The target is the bacterial medium/long-chain acyl-CoA thioesterase YigI.

Target sequence: MSETQRHVQPRIASSFKRQRIMDTLGAELVEADAGVVSIRLPFNRSHSQQDGYVHAGIISTIADSACGYAALTLLPESKEVLSIEFKINLLAPAKGEAFVARAEVVRQGRTISVCRAEVDARDGGTETLIATMTATIFAVDKKG

Starting binder: SLQELKDAIQDVLDDLKEQAKEAGDKELSATHEAEQDGDDIYVDIVIKYGKDSVIGLIERRIETLEAIFAVYAQLEGVTIYVEIIVIDLN

A model of the two together, with the target as the first chain:
Amino acid sequence: MSETQRHVQPRIASSFKRQRIMDTLGAELVEADAGVVSIRLPFNRSHSQQDGYVHAGIISTIADSACGYAALTLLPESKEVLSIEFKINLLAPAKGEAFVARAEVVRQGRTISVCRAEVDARDGGTETLIATMTATIFAVDKKG
Amino acid sequence: SLQELKDAIQDVLDDLKEQAKEAGDKELSATHEAEQDGDDIYVDIVIKYGKDSVIGLIERRIETLEAIFAVYAQLEGVTIYVEIIVIDLN
């Protein structure tokens, strides 16, 4: 089975399910454990910009969420995360049947994590790197 | 908590020191102090550098710190007074 290494922490799956924007986009959580998160976005014409490619904002949405969740996979249950800043580099048009944002924690501090994500466009078995992101993620206590 | 803020500051300064070393500035140092008086927090940060090549790294980390302060202040309902001093060792 090609999916033998898909691990998703329950807390991340629960949080992802509560993100209404992910339901709106049709995005799927593929993996979320050990500082690594992958989010898959099937192509949908309603996400496209004027030339038929997926809008950069949509690509940013899945990359940013992947970064935040990557940090969250390494934090205790008492913590939640906020994106402080991110920079995305758009390297190629978002053309394909699906898009996968894969994020990993590059540097884990006590409350600040630096994460990096790559977004690949998938089309007929071909993968093209279309974007990279670096994000700063702030771990905060859940408010009571 | 104040400790969470101090930890976040330290994380950013540690990253700056590591990146500066990789960029050839082995003399860069960065320290901070933070104290709270009621709803007011006072943060002092001192960054000393030896090579002009790291000035851009320093500027970017200061921007990150300012973003952290803004988010923390809003979440905790506090005011943060910040003084950042950057010293050229040459």

All structures and binding changes here are computed predictions of each variant's interface, not measurements.

## Variant 1: p.Ala67Ser

Predicted affinity is essentially unchanged by p.Ala67Ser, so the starting design remains the running best. Ala67, on the binder's second helix, only grazes target Ile84. Serine adds a hydroxyl and also brushes target Glu85, but neither contact amounts to much.

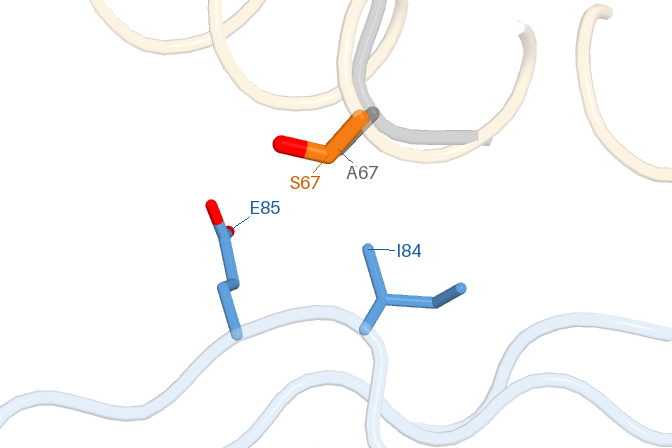
Close-up of p.Ala67Ser, with the old side chain in gray, the new one in orange, and target Ile84 and Glu85 in blue. Dashes in these pictures mark polar contacts in a single prediction; only those that persist from model to model count as bonds in the text.

## Variant 2: p.Val12Ile

With p.Val12Ile, predicted affinity rises, and this becomes the running best. On the binder's first helix, Val12 hardly reaches target Ile112, whereas isoleucine, one carbon larger, rests against it. Better hydrophobic packing is the likely reason, although a salt bridge also appears between binder Arg61 and target Glu85.

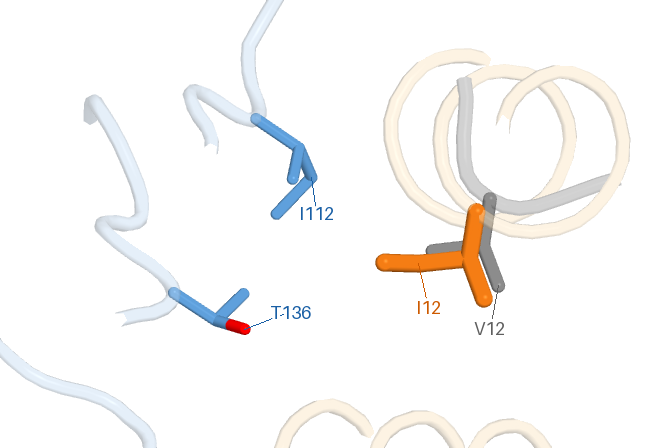
The p.Val12Ile swap beside target Ile112 and Thr136.

## Variant 3: p.Ala8Ile

The p.Ala8Ile swap is predicted to be very harmful, so alanine stays. Ala8 in the first helix tucks against target Ile112 and Phe138, with a backbone hydrogen bond to target Thr111. The isoleucine variant cannot be placed reliably on the target, leaving no new contacts to interpret. A bulky, branched side chain probably does not fit where the helix approaches so closely.

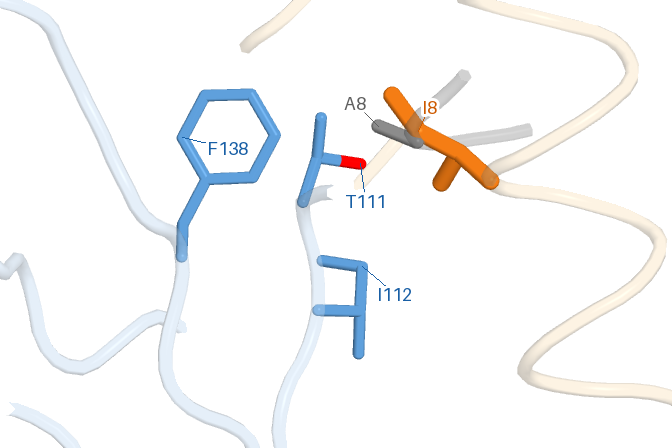
The p.Ala8Ile swap with target Thr111, Ile112 and Phe138.

## Variant 4: p.Glu18Asp

Shortening a first-helix side chain with p.Glu18Asp is predicted to be harmless but no help, and it is not kept. In the running best, Glu18 only skims target Arg107, while aspartate forms a salt bridge with it. Meanwhile binder Arg61 loses its bridge to target Glu85, and binder Tyr72 replaces Val71 against target Phe138. These changes may offset one another, or each may matter little.

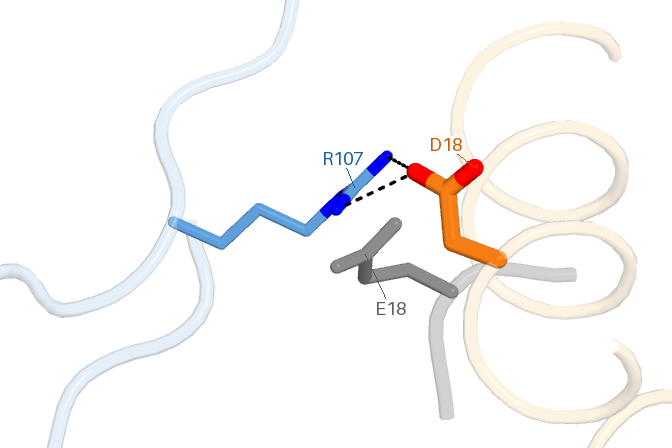
The p.Glu18Asp swap next to target Arg107.

## Variant 5: p.Ile68Trp

Predicted affinity falls with p.Ile68Trp, and the swap is dropped. Ile68 on the second helix sits against target Ile84 and Ile112; tryptophan leans on target Phe138 instead. Binder Asp15 picks up target Val114, but binder Glu4, Ala8 and Thr64 lose contacts with target Lys79, Phe138 and Glu85, respectively. The large ring seems to disturb the seating of both helices.

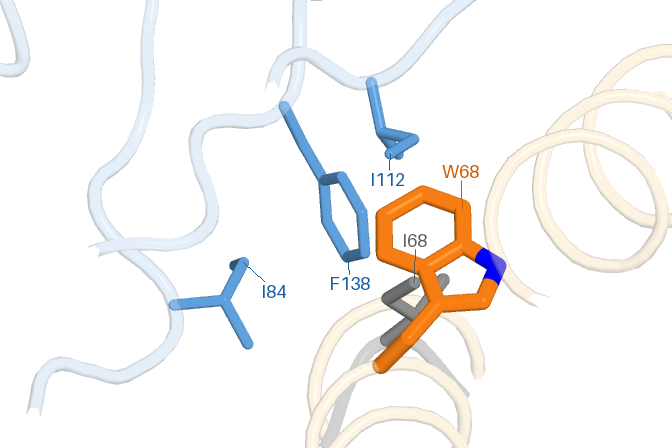
The p.Ile68Trp swap among target Ile84, Ile112 and Phe138.

## Variant 6: p.Asp15Asn

The p.Asp15Asn swap leaves predicted affinity about level, and the running best stands. Asp15 on the first helix lies against target Arg107 and forms a salt bridge with it. Neutral asparagine keeps the packing without the bridge, suggesting that the charge is dispensable here. Binder Arg61 again loses its bridge to target Glu85, and binder Tyr72 takes over from Val71 at target Phe138.

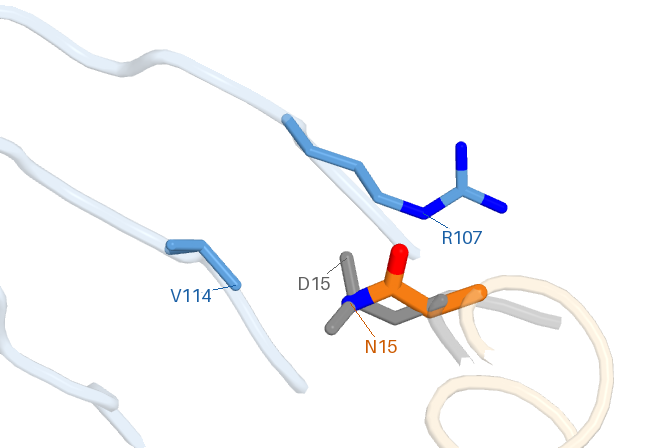
The p.Asp15Asn swap near target Arg107 and Val114.

## Variant 7: p.Asp15Tyr

At the same position, p.Asp15Tyr makes predicted affinity rise sharply and is carried forward. Tyrosine gives up the salt bridge but still lies against target Arg107, and it now reaches target Val114 too. An aromatic ring can cover both an arginine side chain and a nonpolar strand residue. Since removing the charge with asparagine changes little, this added coverage probably explains the gain.

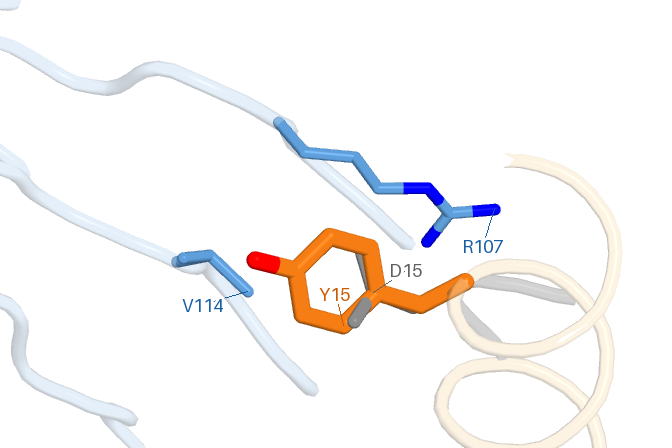
The p.Asp15Tyr swap near target Arg107 and Val114.

## Variant 8: p.Ile12Lys

Predicted affinity falls steeply with p.Ile12Lys, so the running best keeps isoleucine. Binder Ile12 makes a hydrophobic contact with target Ile112, whereas the lysine variant has no dependable modelled arrangement. The likely problem is the cost of pulling a charged group out of water and setting it against a nonpolar surface.

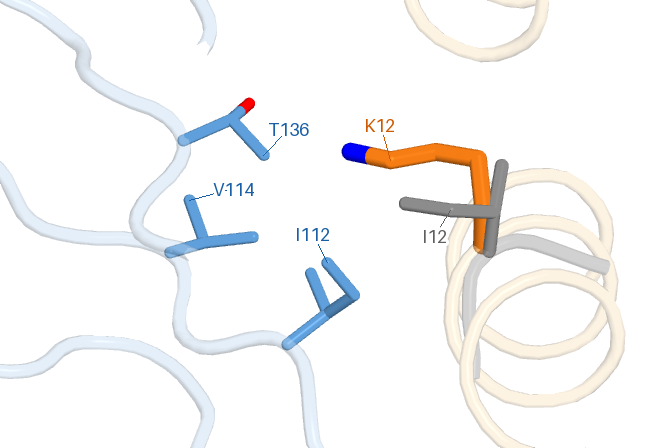
The p.Ile12Lys swap with target Ile112, Val114 and Thr136.

## Variant 9: p.Val71Ile

On the second helix, p.Val71Ile is predicted to be neutral and is not adopted. Valine and isoleucine both rest on target Ile84, so the extra carbon finds no new packing partner. A salt bridge appears between binder Glu76 and target Lys143, with no evident benefit.

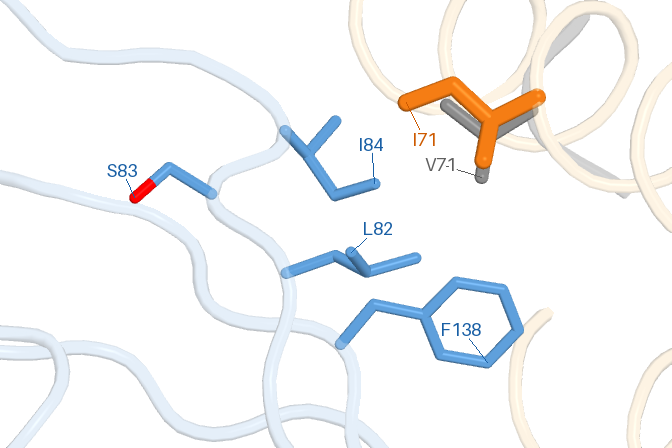
The p.Val71Ile swap alongside target Leu82, Ile84 and Phe138.

## Variant 10: p.Glu4His

The p.Glu4His swap is predicted to be helpful and joins the running best. Near the start of the first helix, Glu4 pairs with target Lys79 but also sits close to the like charge of target Asp141. Histidine instead nestles against target Thr111 and Phe138 and hydrogen-bonds to the backbone of target Ala139. These contacts, perhaps with relief from repulsion, appear to outweigh the lost salt bridge.

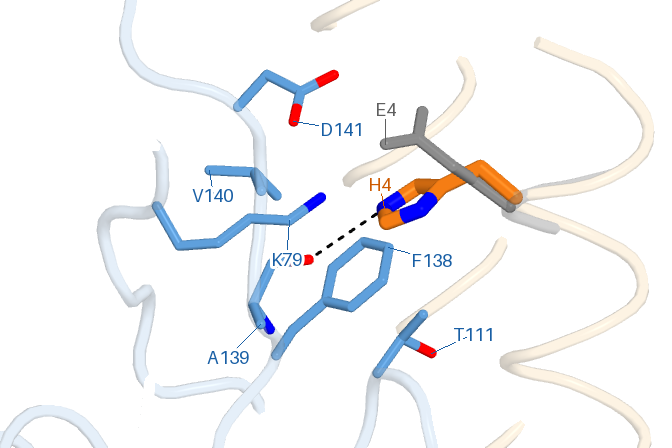
The p.Glu4His swap with target Lys79, Thr111, Phe138, Ala139 and Asp141.

## Variant 11: p.Asp11Leu

With p.Asp11Leu, predicted affinity falls a long way, and aspartate is retained. Asp11 on the first helix fits against the target's Gly109 to Ile112 stretch, where a loop enters a strand. It hydrogen-bonds to the backbone of Arg110, Thr111 and Ile112 there, and to the Thr111 side chain. Leucine touches target Arg107 and Ile112 but cannot make those bonds, which is probably the main cost.

Binder His4 also trades its contacts for a hydrogen bond to target Arg110. New packing of binder Arg60 on target Lys87, and binder Ala67 on target Glu85, does not compensate.

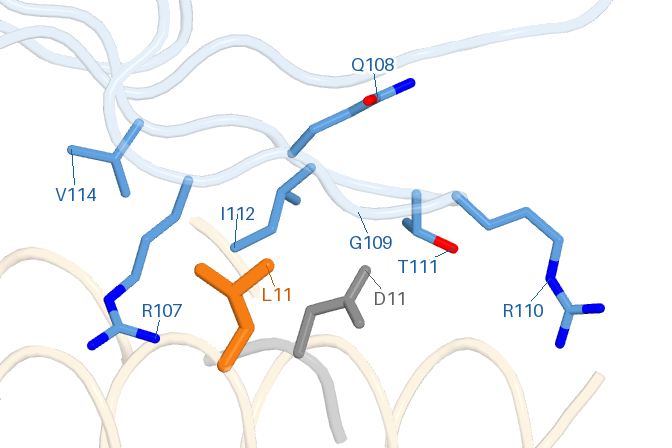
The p.Asp11Leu swap beside target Arg107, Gly109, Arg110, Thr111 and Ile112.

## Variant 12: p.Glu18Gln

Predicted affinity holds steady with p.Glu18Gln, so glutamate remains. In the current running best, Glu18 lies along target Arg107 and forms a salt bridge to it. Glutamine keeps the packing and substitutes a hydrogen bond, while binder Asp14 gains a backbone hydrogen bond with the same arginine. A neutral polar partner seems sufficient here.

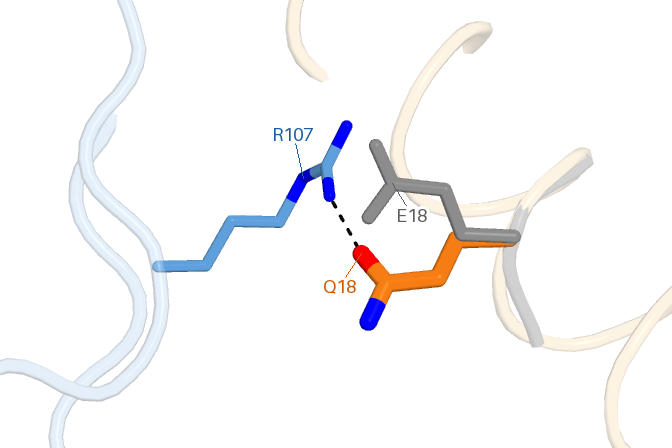
The p.Glu18Gln swap next to target Arg107.

## Variant 13: p.Ala8Tyr

The p.Ala8Tyr swap is predicted to be strongly harmful and is discarded. Tyrosine loses alanine's packing on target Ile112 and its backbone hydrogen bond to target Thr111. It lies against target Thr111 and Phe138 and bonds to the target's Ala139 backbone, exactly the contacts that binder His4 now loses. The ring apparently displaces its neighbor, and together with the isoleucine result this suggests that position 8 should stay small.

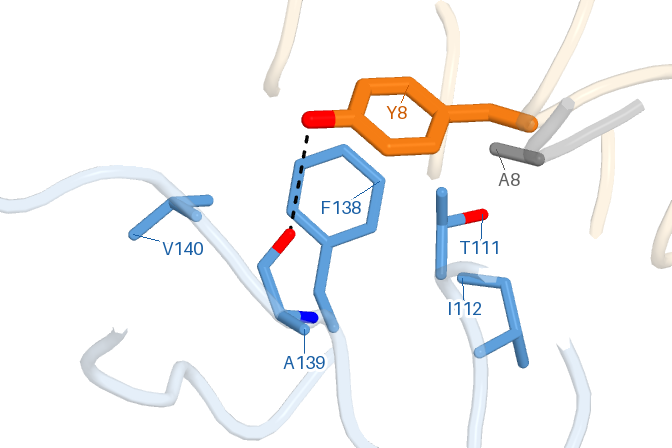
The p.Ala8Tyr swap among target Thr111, Ile112, Phe138 and Ala139.

## Variant 14: p.Glu66Lys

Reversing a charge with p.Glu66Lys is predicted to be harmless, and the running best is unchanged. Neither side chain at this second-helix position keeps a consistent contact with the target, which probably explains the indifference.

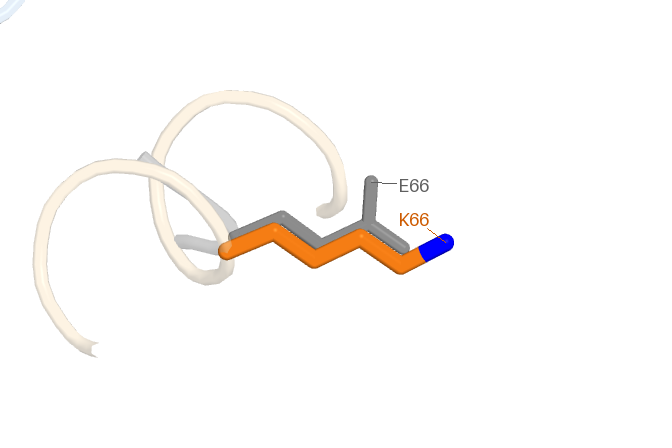
The p.Glu66Lys swap, with no target residue near enough to draw.

## Variant 15: p.Asp11Phe

For p.Asp11Phe, predicted affinity falls sharply, so Asp11 stays. Phenylalanine spreads across target Arg107, Gln108, Gly109, Ile112 and Val114, but aspartate's hydrogen bonds are gone. Binder His4 also lets go of target Thr111, Phe138 and Ala139. As with leucine, nonpolar surface seems a poor substitute for a carboxylate matched to the loop's backbone.

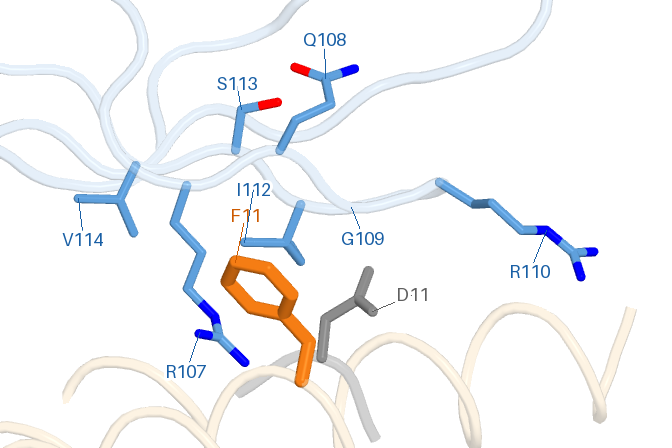
The p.Asp11Phe swap with target Arg107, Gln108, Gly109, Ile112 and Val114.

## Variant 16: p.Thr64Ile

The p.Thr64Ile swap is predicted to be harmful and is left out. Thr64 on the second helix hydrogen-bonds to target Glu85 and touches both it and target Thr136. Isoleucine keeps only the packing on Glu85, and binder Arg61 loses its salt bridge to that residue. Depriving the target's carboxylate of these polar partners is the likely cost.

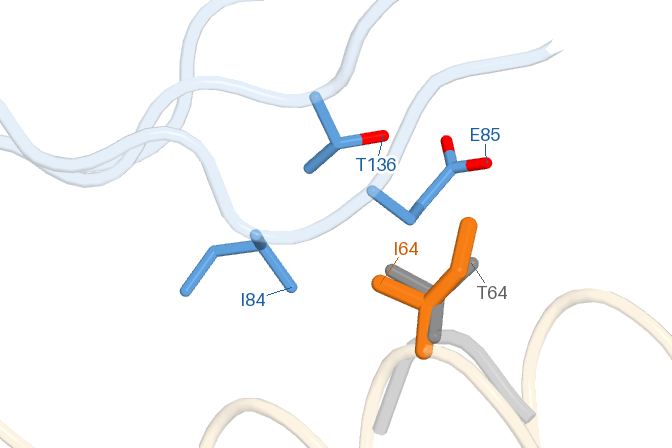
The p.Thr64Ile swap near target Ile84, Glu85 and Thr136.

## What YigI wants from a binder

The best design overall is p.Glu4His + p.Val12Ile + p.Asp15Tyr, with a confidently modelled interface and predicted affinity far above the start.

Final binder: SLQHLKDAIQDILDYLKEQAKEAGDKELSATHEAEQDGDDIYVDIVIKYGKDSVIGLIERRIETLEAIFAVYAQLEGVTIYVEIIVIDLN

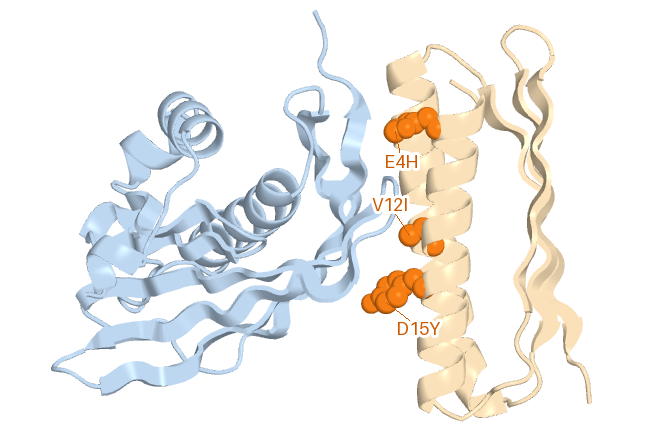
The whole final complex, with the target in pale blue, the binder in pale orange, and side chains that differ from the start as orange spheres.

The predictions favor a first helix seated closely against the target's Gly109 to Thr111 loop and nearby strands. That means a small residue at binder position 8 and aspartate at 11 to hydrogen-bond with the loop. Around them, the preferred choices are histidine at 4 against target Thr111, Phe138 and Ala139, isoleucine at 12 against target Ile112, and tyrosine at 15 across target Arg107 and Val114.

On the second helix, they favor threonine at 64 as a partner for target Glu85, and isoleucine at 68 on the target's nonpolar Ile84, Ile112 and Phe138 patch. Binder positions 18, 66, 67 and 71 tolerate the swaps tried without predicted gain.

The changes to avoid, by these predictions, are bulk at 8 or 68, lysine at 12, and hydrophobic replacements for the hydrogen-bonding side chains at 11 and 64.